The surface covered by this binder was largely helical: a lysine-rich stretch running into a hydrophobic tail of valines and leucines, with a patch of mixed charge alongside. It belonged to an RWP-RK domain-containing protein from Artemisia annua.

Target sequence: MEFEFQASNLNTEFDLSHITREMITRHFYMAVDQAAKKLGVGLSSLKRQCRAMGIKRWPCRKLNSLQELIKHFQDENAGEKSDLNTQEIIRRLEVLKRQVEENPDLELPINIKKLRQRAFKAKYKKKKTVKLVLSL

The starting design was a helical minibinder of 88 residues: SEKKVKELFDDVKSLLRKLVSKMKSEEEKDEFLSKIFDDEGADKLLKITKKIKKGGNFIKDEKEEEEFVSFFENLKSKLLNYLKELNQ

In silico complex, binder last:
């Protein structure tokens, strides 16, 4: 069932019929308002389409947090010694990132909080050490 | 001798100051520090820096001197490589 519209008020709604899950997923790493601009649709229309696809919350913060953790442990693993535990952490984070891309409302496991604390402590220690070096 | 270690420390300090001054955001600083330090490297730098801060005879023997020289030469090399990559 289709009907014709006056173009100016409903262009974004016509464009929604061509926006696939894959197109939306490509923009998950930016804020939802920026994703709407890139897709050429209104923010409310994008949010409505996301709900129709089963996406209740835009996953940008969750995915960027996982990506930052992956980068942190990749940098640690690139040191002189490769650590199998670090490699396994990276692998599990990459799997979790893909799971969130497929199911944006997936709650992150409790151990992610511990990994964030570990990364924060490591970054804080490095900054504190450099601050001391530069003060001499 | 302690003189060699202090000269390398000063070289590292100068490079760190230069590189940190080029970082415009906390994200850039975090990326930089993660690439040049692992936890062990940061702990070792902290320990040596505290010893230098105390002054006096902070190196016990020739073996420790060689260890500190090797550490700083490796760190200096990493900092120089990072600086070259930034200038590209």
């Amino acid at each position: 069932m289709e009907f014709e519209f006056q173009a100016s008020n409903l262009n974004t709604e016509f464009d929604l019929s061509h926006i696939t899950r894959e197109m939306i997923t490509r923009h998950f790493y930016m804020a939802v308002d920026q994703a709407a601009k890139k897709l050429g649709v209104g923010l409310s229309s994008l949010k409505r389409q996301c709900r129709a696809m089963g996406i209740k919350r835009w996953p940008c913060r969750k995915l960027n947090s996982l990506q930052e953790l992956i980068k942190h442990f990749q940098d640690e693993n690139a040191g002189e010694k490769s650590d199998l535990n670090t490699q396994e952490i990276i692998r599990r984070l990459e799997v979790l990132k893909r799971q969130v891309e497929e199911n944006p409302d997936l709650e992150l496991p409790i151990n992610i909080k511990k990994l964030r604390q570990r990364a924060f402590k490591a970054k804080y220690k490095k900054k504190k050490t450099v601050k001391l070096v530069l003060s001499l | 001798s302690e003189k060699k270690v202090k000269e390398l420390f000063d070289d590292v300090k100068s490079l760190l100051r230069k590189l940190v001054s080029k970082m415009k955001s906390e994200e850039e600083k975090d990326e930089f520090l993660s690439k040049i330090f692992d936890d062990e490297g940061a702990d070792k730098l902290l320990k040596i820096t505290k010893k230098i801060k105390k002054g006096g005879n902070f190196i016990k023997d020739e073996k420790e001197e060689e260890e500190f020289v090797s550490f700083f030469e490796n760190l200096k090399s990493k900092l120089l490589n990072y600086l070259k990559e930034l200038n590209q």

All structures and outcomes here were computed by a prediction model rather than measured, and real binding may differ. Each mutant was made from, and compared with, the best design so far, called the incumbent. In what follows, residues numbered above 70 are the target's and the rest are the binder's.

K18E+F68Y changed the binder's Lys18, in helix 1, and Phe68, in helix 4, neither of which had a lasting contact with the target. Mutant and starting design were predicted to bind about equally, and the swaps were dropped. The new residues also stayed clear of the target, which probably explained the indifference.

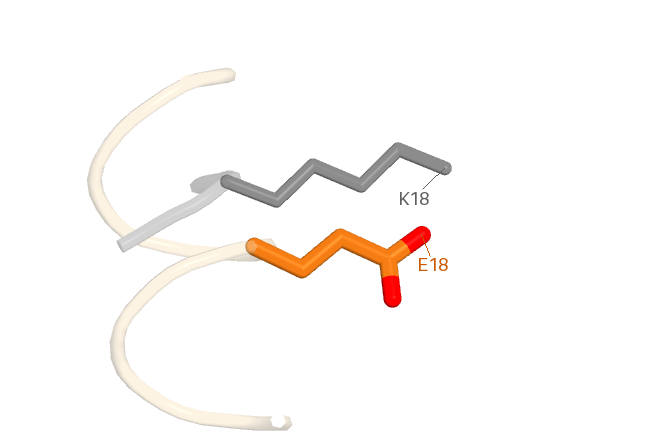
K18E, with the old side chain gray and the new one orange; target residues, blue in close-ups, are too distant to appear here. Only one of the repeated predictions is pictured each time, with dashes for its possible hydrogen bonds; the text counts only contacts that most of the models share.

R17K+D38S altered Arg17 in helix 1, which rested against the target's Leu134, and the loop residue Asp38, which grazed Lys126. The model expected binding to hold, and the incumbent stayed. Lys17 only brushed Leu134, Ser38 skimmed Glu76, Glu80 and Lys126, and the binder's Asp39 gained a salt bridge to Lys126. Small gains and losses may have cancelled.

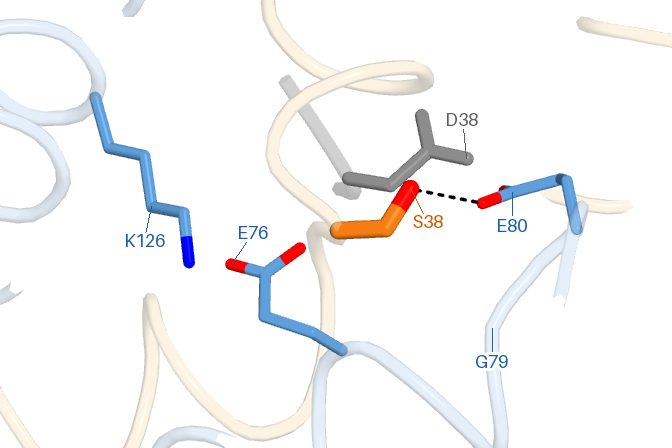
D38S beside the target's Glu76, Gly79, Glu80 and Lys126.

S34I+L46M replaced Ser34 in helix 2, which lay against the target's Asp75, and Leu46 in helix 3, which met Thr129. The pair was predicted to favor complex formation and was carried forward. Ile34 spanned two target segments, touching His72, Asp75 and Glu76 on one and Ala122, Lys123 and Lys126 on the other. Met46 added Lys128 and Leu132 to the Thr129 contact. Both plausibly buried more surface, though their contributions could not be separated.

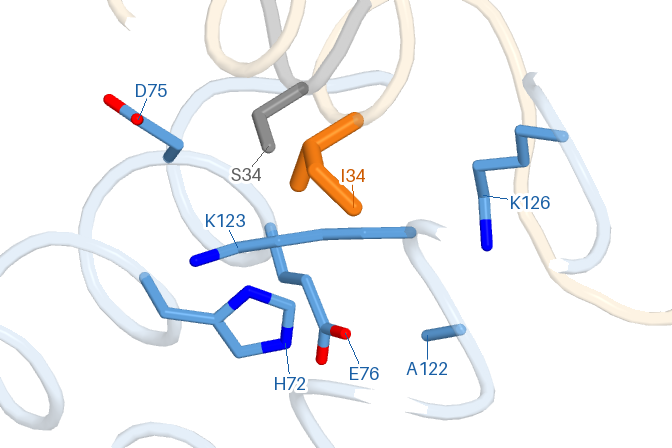
S34I among the target's His72, Asp75, Glu76, Ala122, Lys123 and Lys126.

D39Y+D43G exchanged two aspartates in helix 3, Asp39 and Asp43, which formed salt bridges with the target's Lys126 and Lys125 respectively. Computationally, this mutant bound far less favorably than the incumbent. Tyr39 leaned on Ala122 and Lys125, while Gly43 hardly reached Lys125. Aromatic packing seemed a poor substitute for charge pairing on so basic a surface, and glycine may also have loosened the helix.

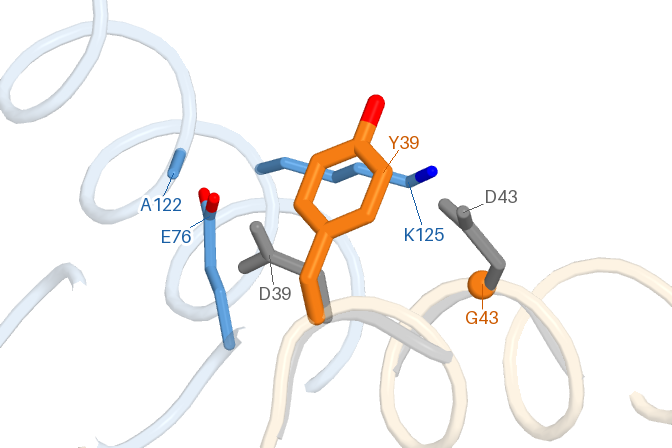
D39Y+D43G near the target's Glu76, Ala122 and Lys125, with the old binder laid onto the new pose.

E26Q+M46Q put glutamine in place of Glu26, the helix 2 salt-bridge partner of the target's Lys127, and Met46, which covered Lys128, Thr129 and Leu132. Predicted affinity went down sharply. Both glutamines made only glancing contacts, and the binder's Ile34 lost Ala122 and Lys126. A neutral, polar amide presumably supplied neither the charge of one original residue nor the hydrophobic surface of the other.

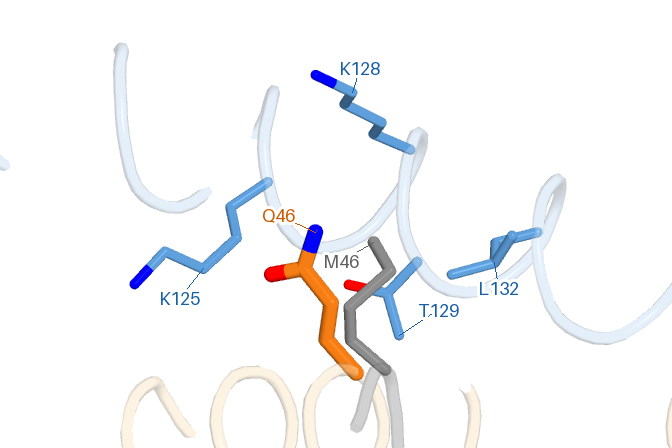
M46Q with the target's Lys125, Lys128, Thr129 and Leu132.

E31K+L33E changed two residues of helix 2. Glu31 paired with the target's Lys71 but sat near the like-charged Asp75, and Leu33 lay along Lys126 and Lys127. Set against the incumbent, the mutant was predicted to bind about the same, and it was not kept. Lys31 retained Asp75 without the Lys71 bridge, while Glu33 bridged to Lys127 and reached Val130. One ion pair may simply have replaced another.

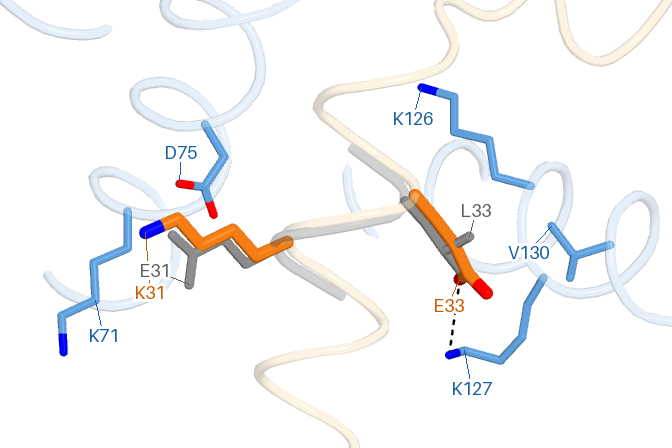
E31K+L33E with the target's Lys71, Asp75, Lys126, Lys127 and Val130.

F37G acted on the loop between helices 2 and 3, where Phe37 pressed against the target's Lys126 and Val130. The model expected binding to fall steeply. Gly37 made a backbone hydrogen bond to Lys126, but the ring's packing was gone, along with the Asp39 salt bridge and some Ile34 contacts. This lone swap suggested that the ring both covered the target and steadied its own neighbors.

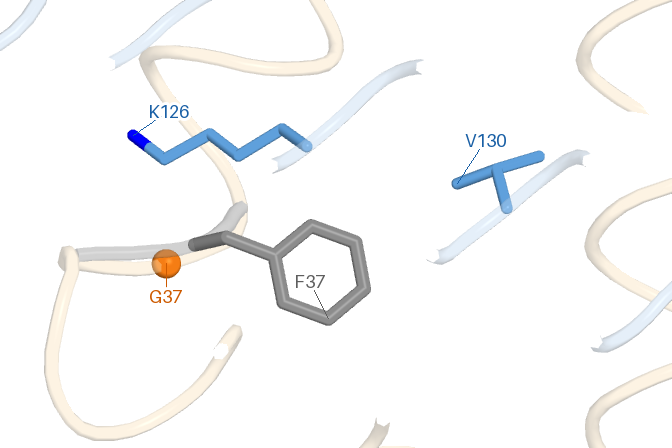
F37G facing the target's Lys126 and Val130.

F9N+T49G involved residues facing the target's tail: Phe9 in helix 1 touched Val133 and Leu136, and Thr49 in helix 3 touched both of these and Leu132. In the model, the pair strongly disfavored complex formation. Asn9 found no stable contact and Gly49 merely grazed Leu136, probably leaving the hydrophobic tail poorly covered.

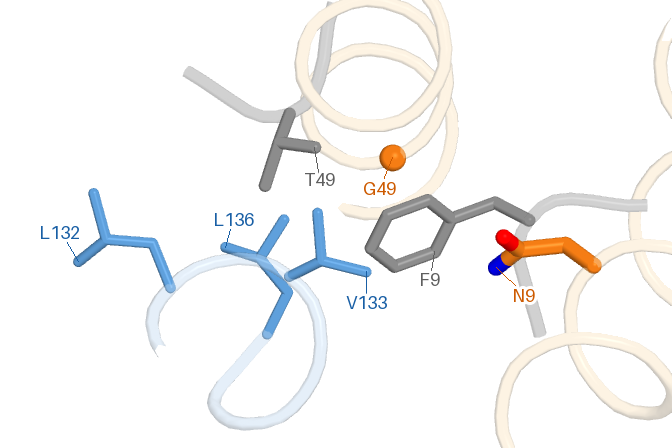
F9N+T49G around the target's Leu132, Val133 and Leu136.

I34S+M46K substituted Ile34, which spanned the target's two segments, and Met46, which lay over Lys128, Thr129 and Leu132. Computationally, the mutant bound less well than the incumbent. Ser34 just brushed Asp75 and Lys126, as Lys46 did Thr129 and Leu132. Lost nonpolar packing was the likely cause, perhaps compounded by a positive charge placed near the target's lysines.

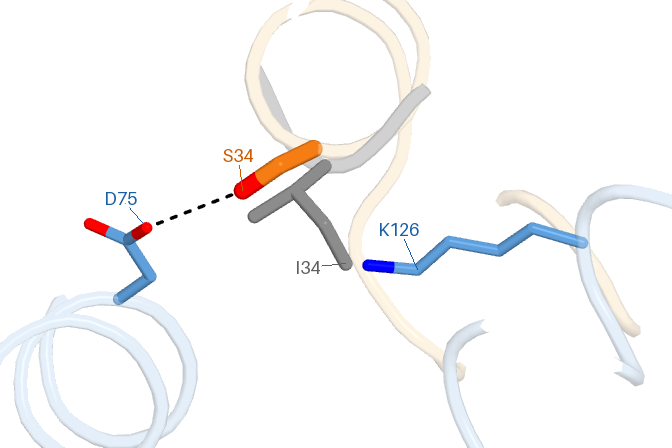
I34S by the target's Asp75 and Lys126, with the old binder laid onto the new pose.

L16A+E31R replaced Leu16 in helix 1, which contacted the target's Val130 and Val133, and Glu31, the partner of Lys71. Predicted affinity dropped a long way. The model could not place this binder reliably, so no new contacts could explain the result. Since position 31 had accepted lysine in another pairing, suspicion fell on the loss of bulk at 16, though no mutant isolated it.

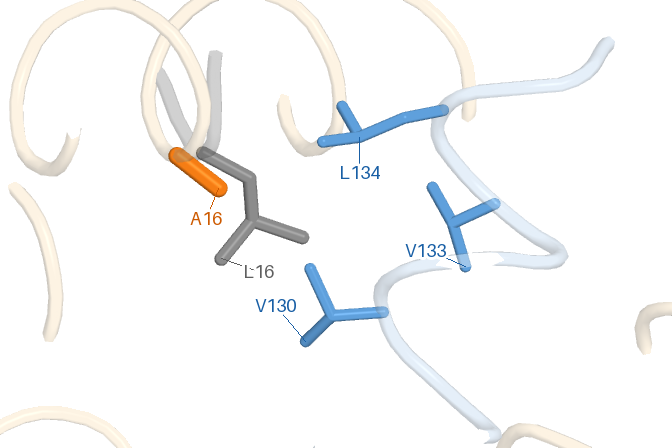
L16A near the target's Val130, Val133 and Leu134, with the mutant laid onto the earlier design's pose.

F37Q+D38E returned to the loop, where Phe37 rested on the target's Lys126 and Val130 and Asp38 lightly met Lys126. Against the incumbent, the mutant was predicted to bind far more weakly. Its position on the target was too uncertain for contacts to be read. The result agreed with F37G in pointing to a need for the ring, although Glu38 may have contributed.

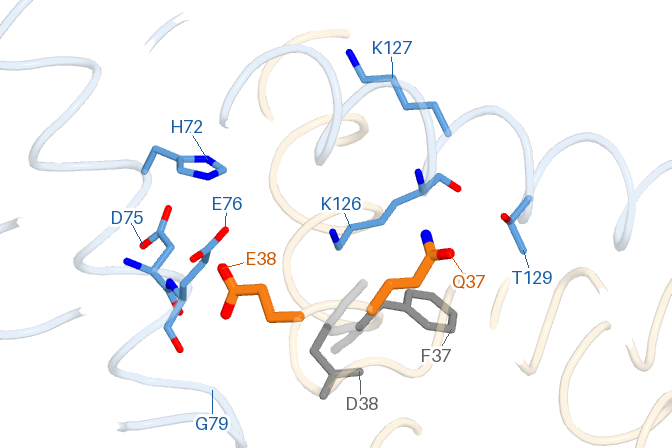
F37Q+D38E laid onto the earlier design's pose, near target residues including Asp75, Glu76, Lys126 and Thr129.

L33I+D38N altered Leu33, which ran along the target's Lys126 and Lys127, and Asp38, at the fringe of Lys126. The model expected binding to fall. Ile33 kept both lysines and Asn38 skimmed Lys81 and Lys126, but the binder's Leu16 lost Val130, and Ile34 lost Ala122 and Lys126. Despite some new contacts elsewhere, branching close to the backbone or the missing negative charge may have unsettled the fit.

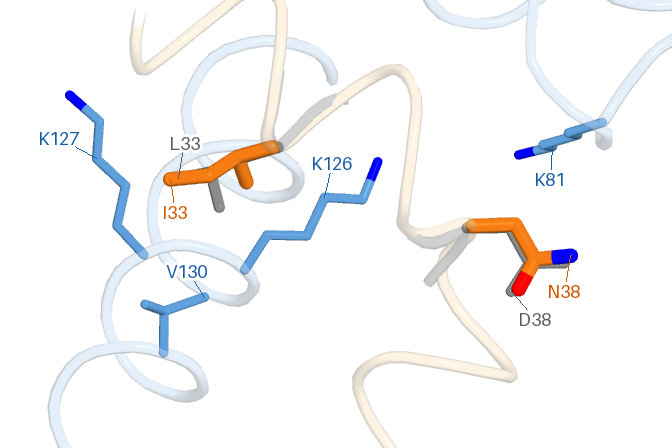
L33I+D38N with the target's Lys81, Lys126, Lys127 and Val130.

D39W+A42P changed helix 3, where Asp39 bridged to the target's Lys126, and Ala42 touched Lys125 and made a backbone hydrogen bond to Thr129. The pair was predicted to disfavor complex formation. Trp39 lay against Lys81, Pro42 kept alanine's contacts and added Lys126, and Ile34 lost part of its packing. The missing salt bridge or strain from proline could have been responsible.

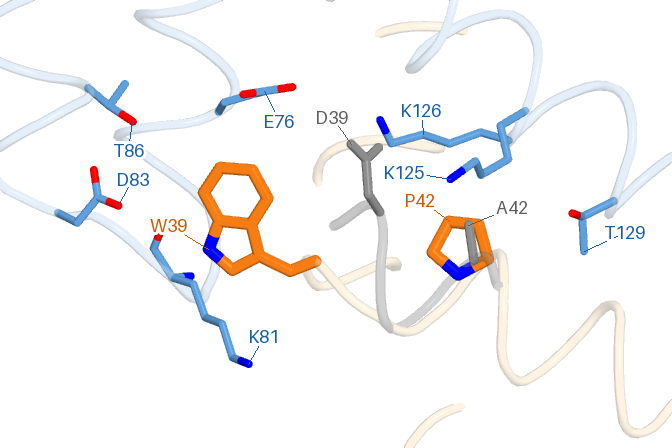
D39W+A42P with target residues including Lys81, Lys125, Lys126 and Thr129.

L16F+K53R exchanged Leu16, which met the target's Val130 and Val133, and Lys53 in helix 3, which met Leu136. Computationally, this mutant bound more favorably, and it became the incumbent. Phe16 rested on Val130 alone, Arg53 stayed on Leu136, and Asp39 gained contact with Lys125. Larger side chains may have fitted the tail more snugly, but the contacts offered no clear explanation.

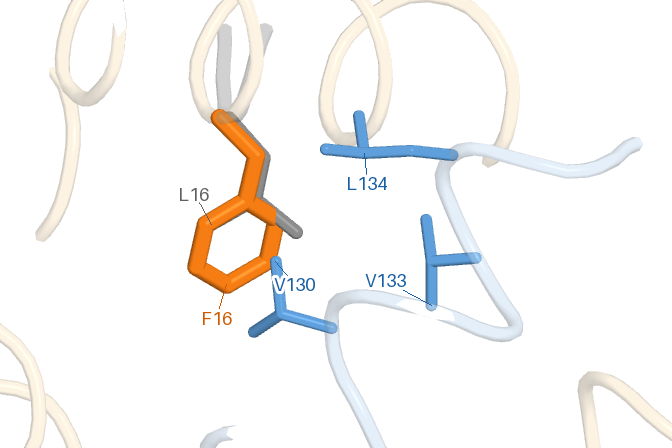
L16F beside the target's Val130, Val133 and Leu134.

L33R replaced Leu33, still lying against the target's Lys126 and Lys127. Predicted affinity went up, and the swap was kept. Arg33 held both lysines and reached Val130. Elsewhere, Phe37 gained a backbone hydrogen bond to Lys126 and Ile52 met Leu136, although Asp30 lost its bridge to Lys127. Among lysines, arginine's long stem seemed a likelier asset than its charge. Yet Glu33 had also reached Val130 without a net gain, so that contact was at most a partial explanation.

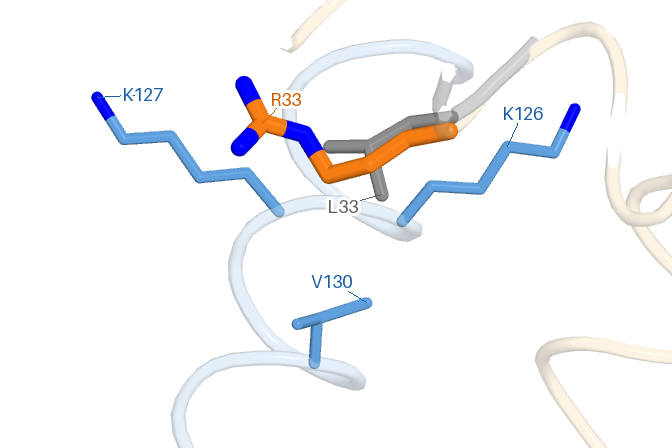
L33R with the target's Lys126, Lys127 and Val130.

I34L+A42H altered Ile34, seated between the target's two segments, and Ala42, which touched Lys125 and Lys126. Beside the incumbent, this mutant was a far weaker binder in the prediction. No dependable arrangement of the complex emerged, leaving the cause open. Leucine's different shape may have suited the site poorly, or histidine may have crowded the lysines.

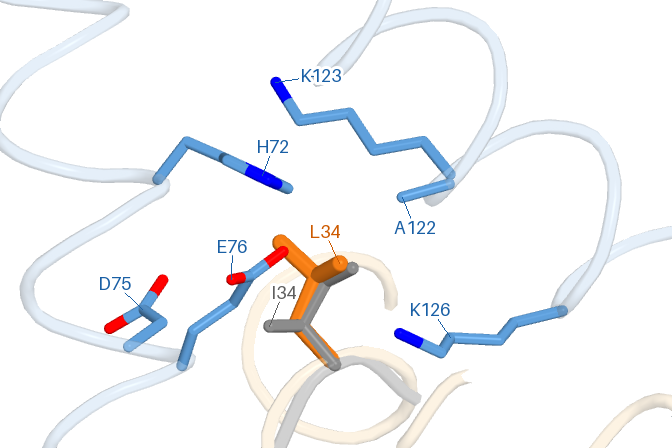
I34L laid onto the earlier design's pose, among the target's His72, Asp75, Glu76, Ala122, Lys123 and Lys126.

The best design overall carried L16F+L33R+S34I+L46M+K53R. It was predicted to bind far better than the starting design, and its interface was modelled with confidence.

Final sequence: SEKKVKELFDDVKSLFRKLVSKMKSEEEKDEFRIKIFDDEGADKLMKITKKIRKGGNFIKDEKEEEEFVSFFENLKSKLLNYLKELNQ

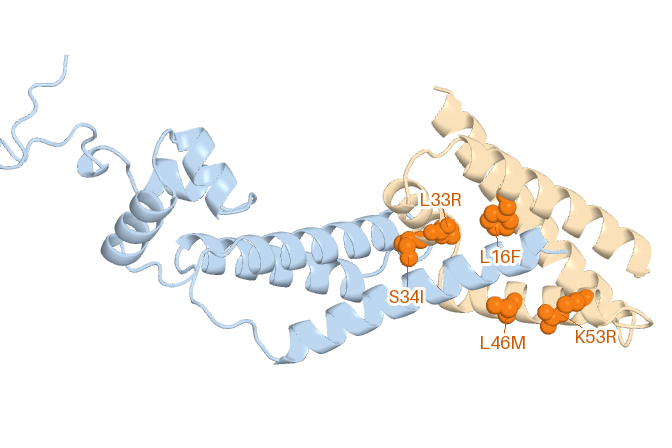
The final complex, with the target pale blue, the binder pale orange and side chains that differ from the start as orange spheres.

The predictions favored a binder with nonpolar side chains at the center of the site: isoleucine at 34 between the target's segments, phenylalanine at 37 against Lys126, and methionine at 46 over Thr129 and Leu132. The target's tail was best served by broad cover from Phe9, Phe16, Thr49 and Arg53. Its lysines offered both packing surface, used by the long Arg33, and charges, met by acidic residues at 26, 39 and 43. The changes to avoid were shrinking the hydrophobic residues at 9, 16, 34, 37 and 46 or making them polar, removing those acids, and replacing the small Ala42 with proline or histidine. Even exchanges between leucine and isoleucine appeared in losing mutants. Only positions 33 and 37 were tested alone, so the other preferences remained inferences from paired swaps.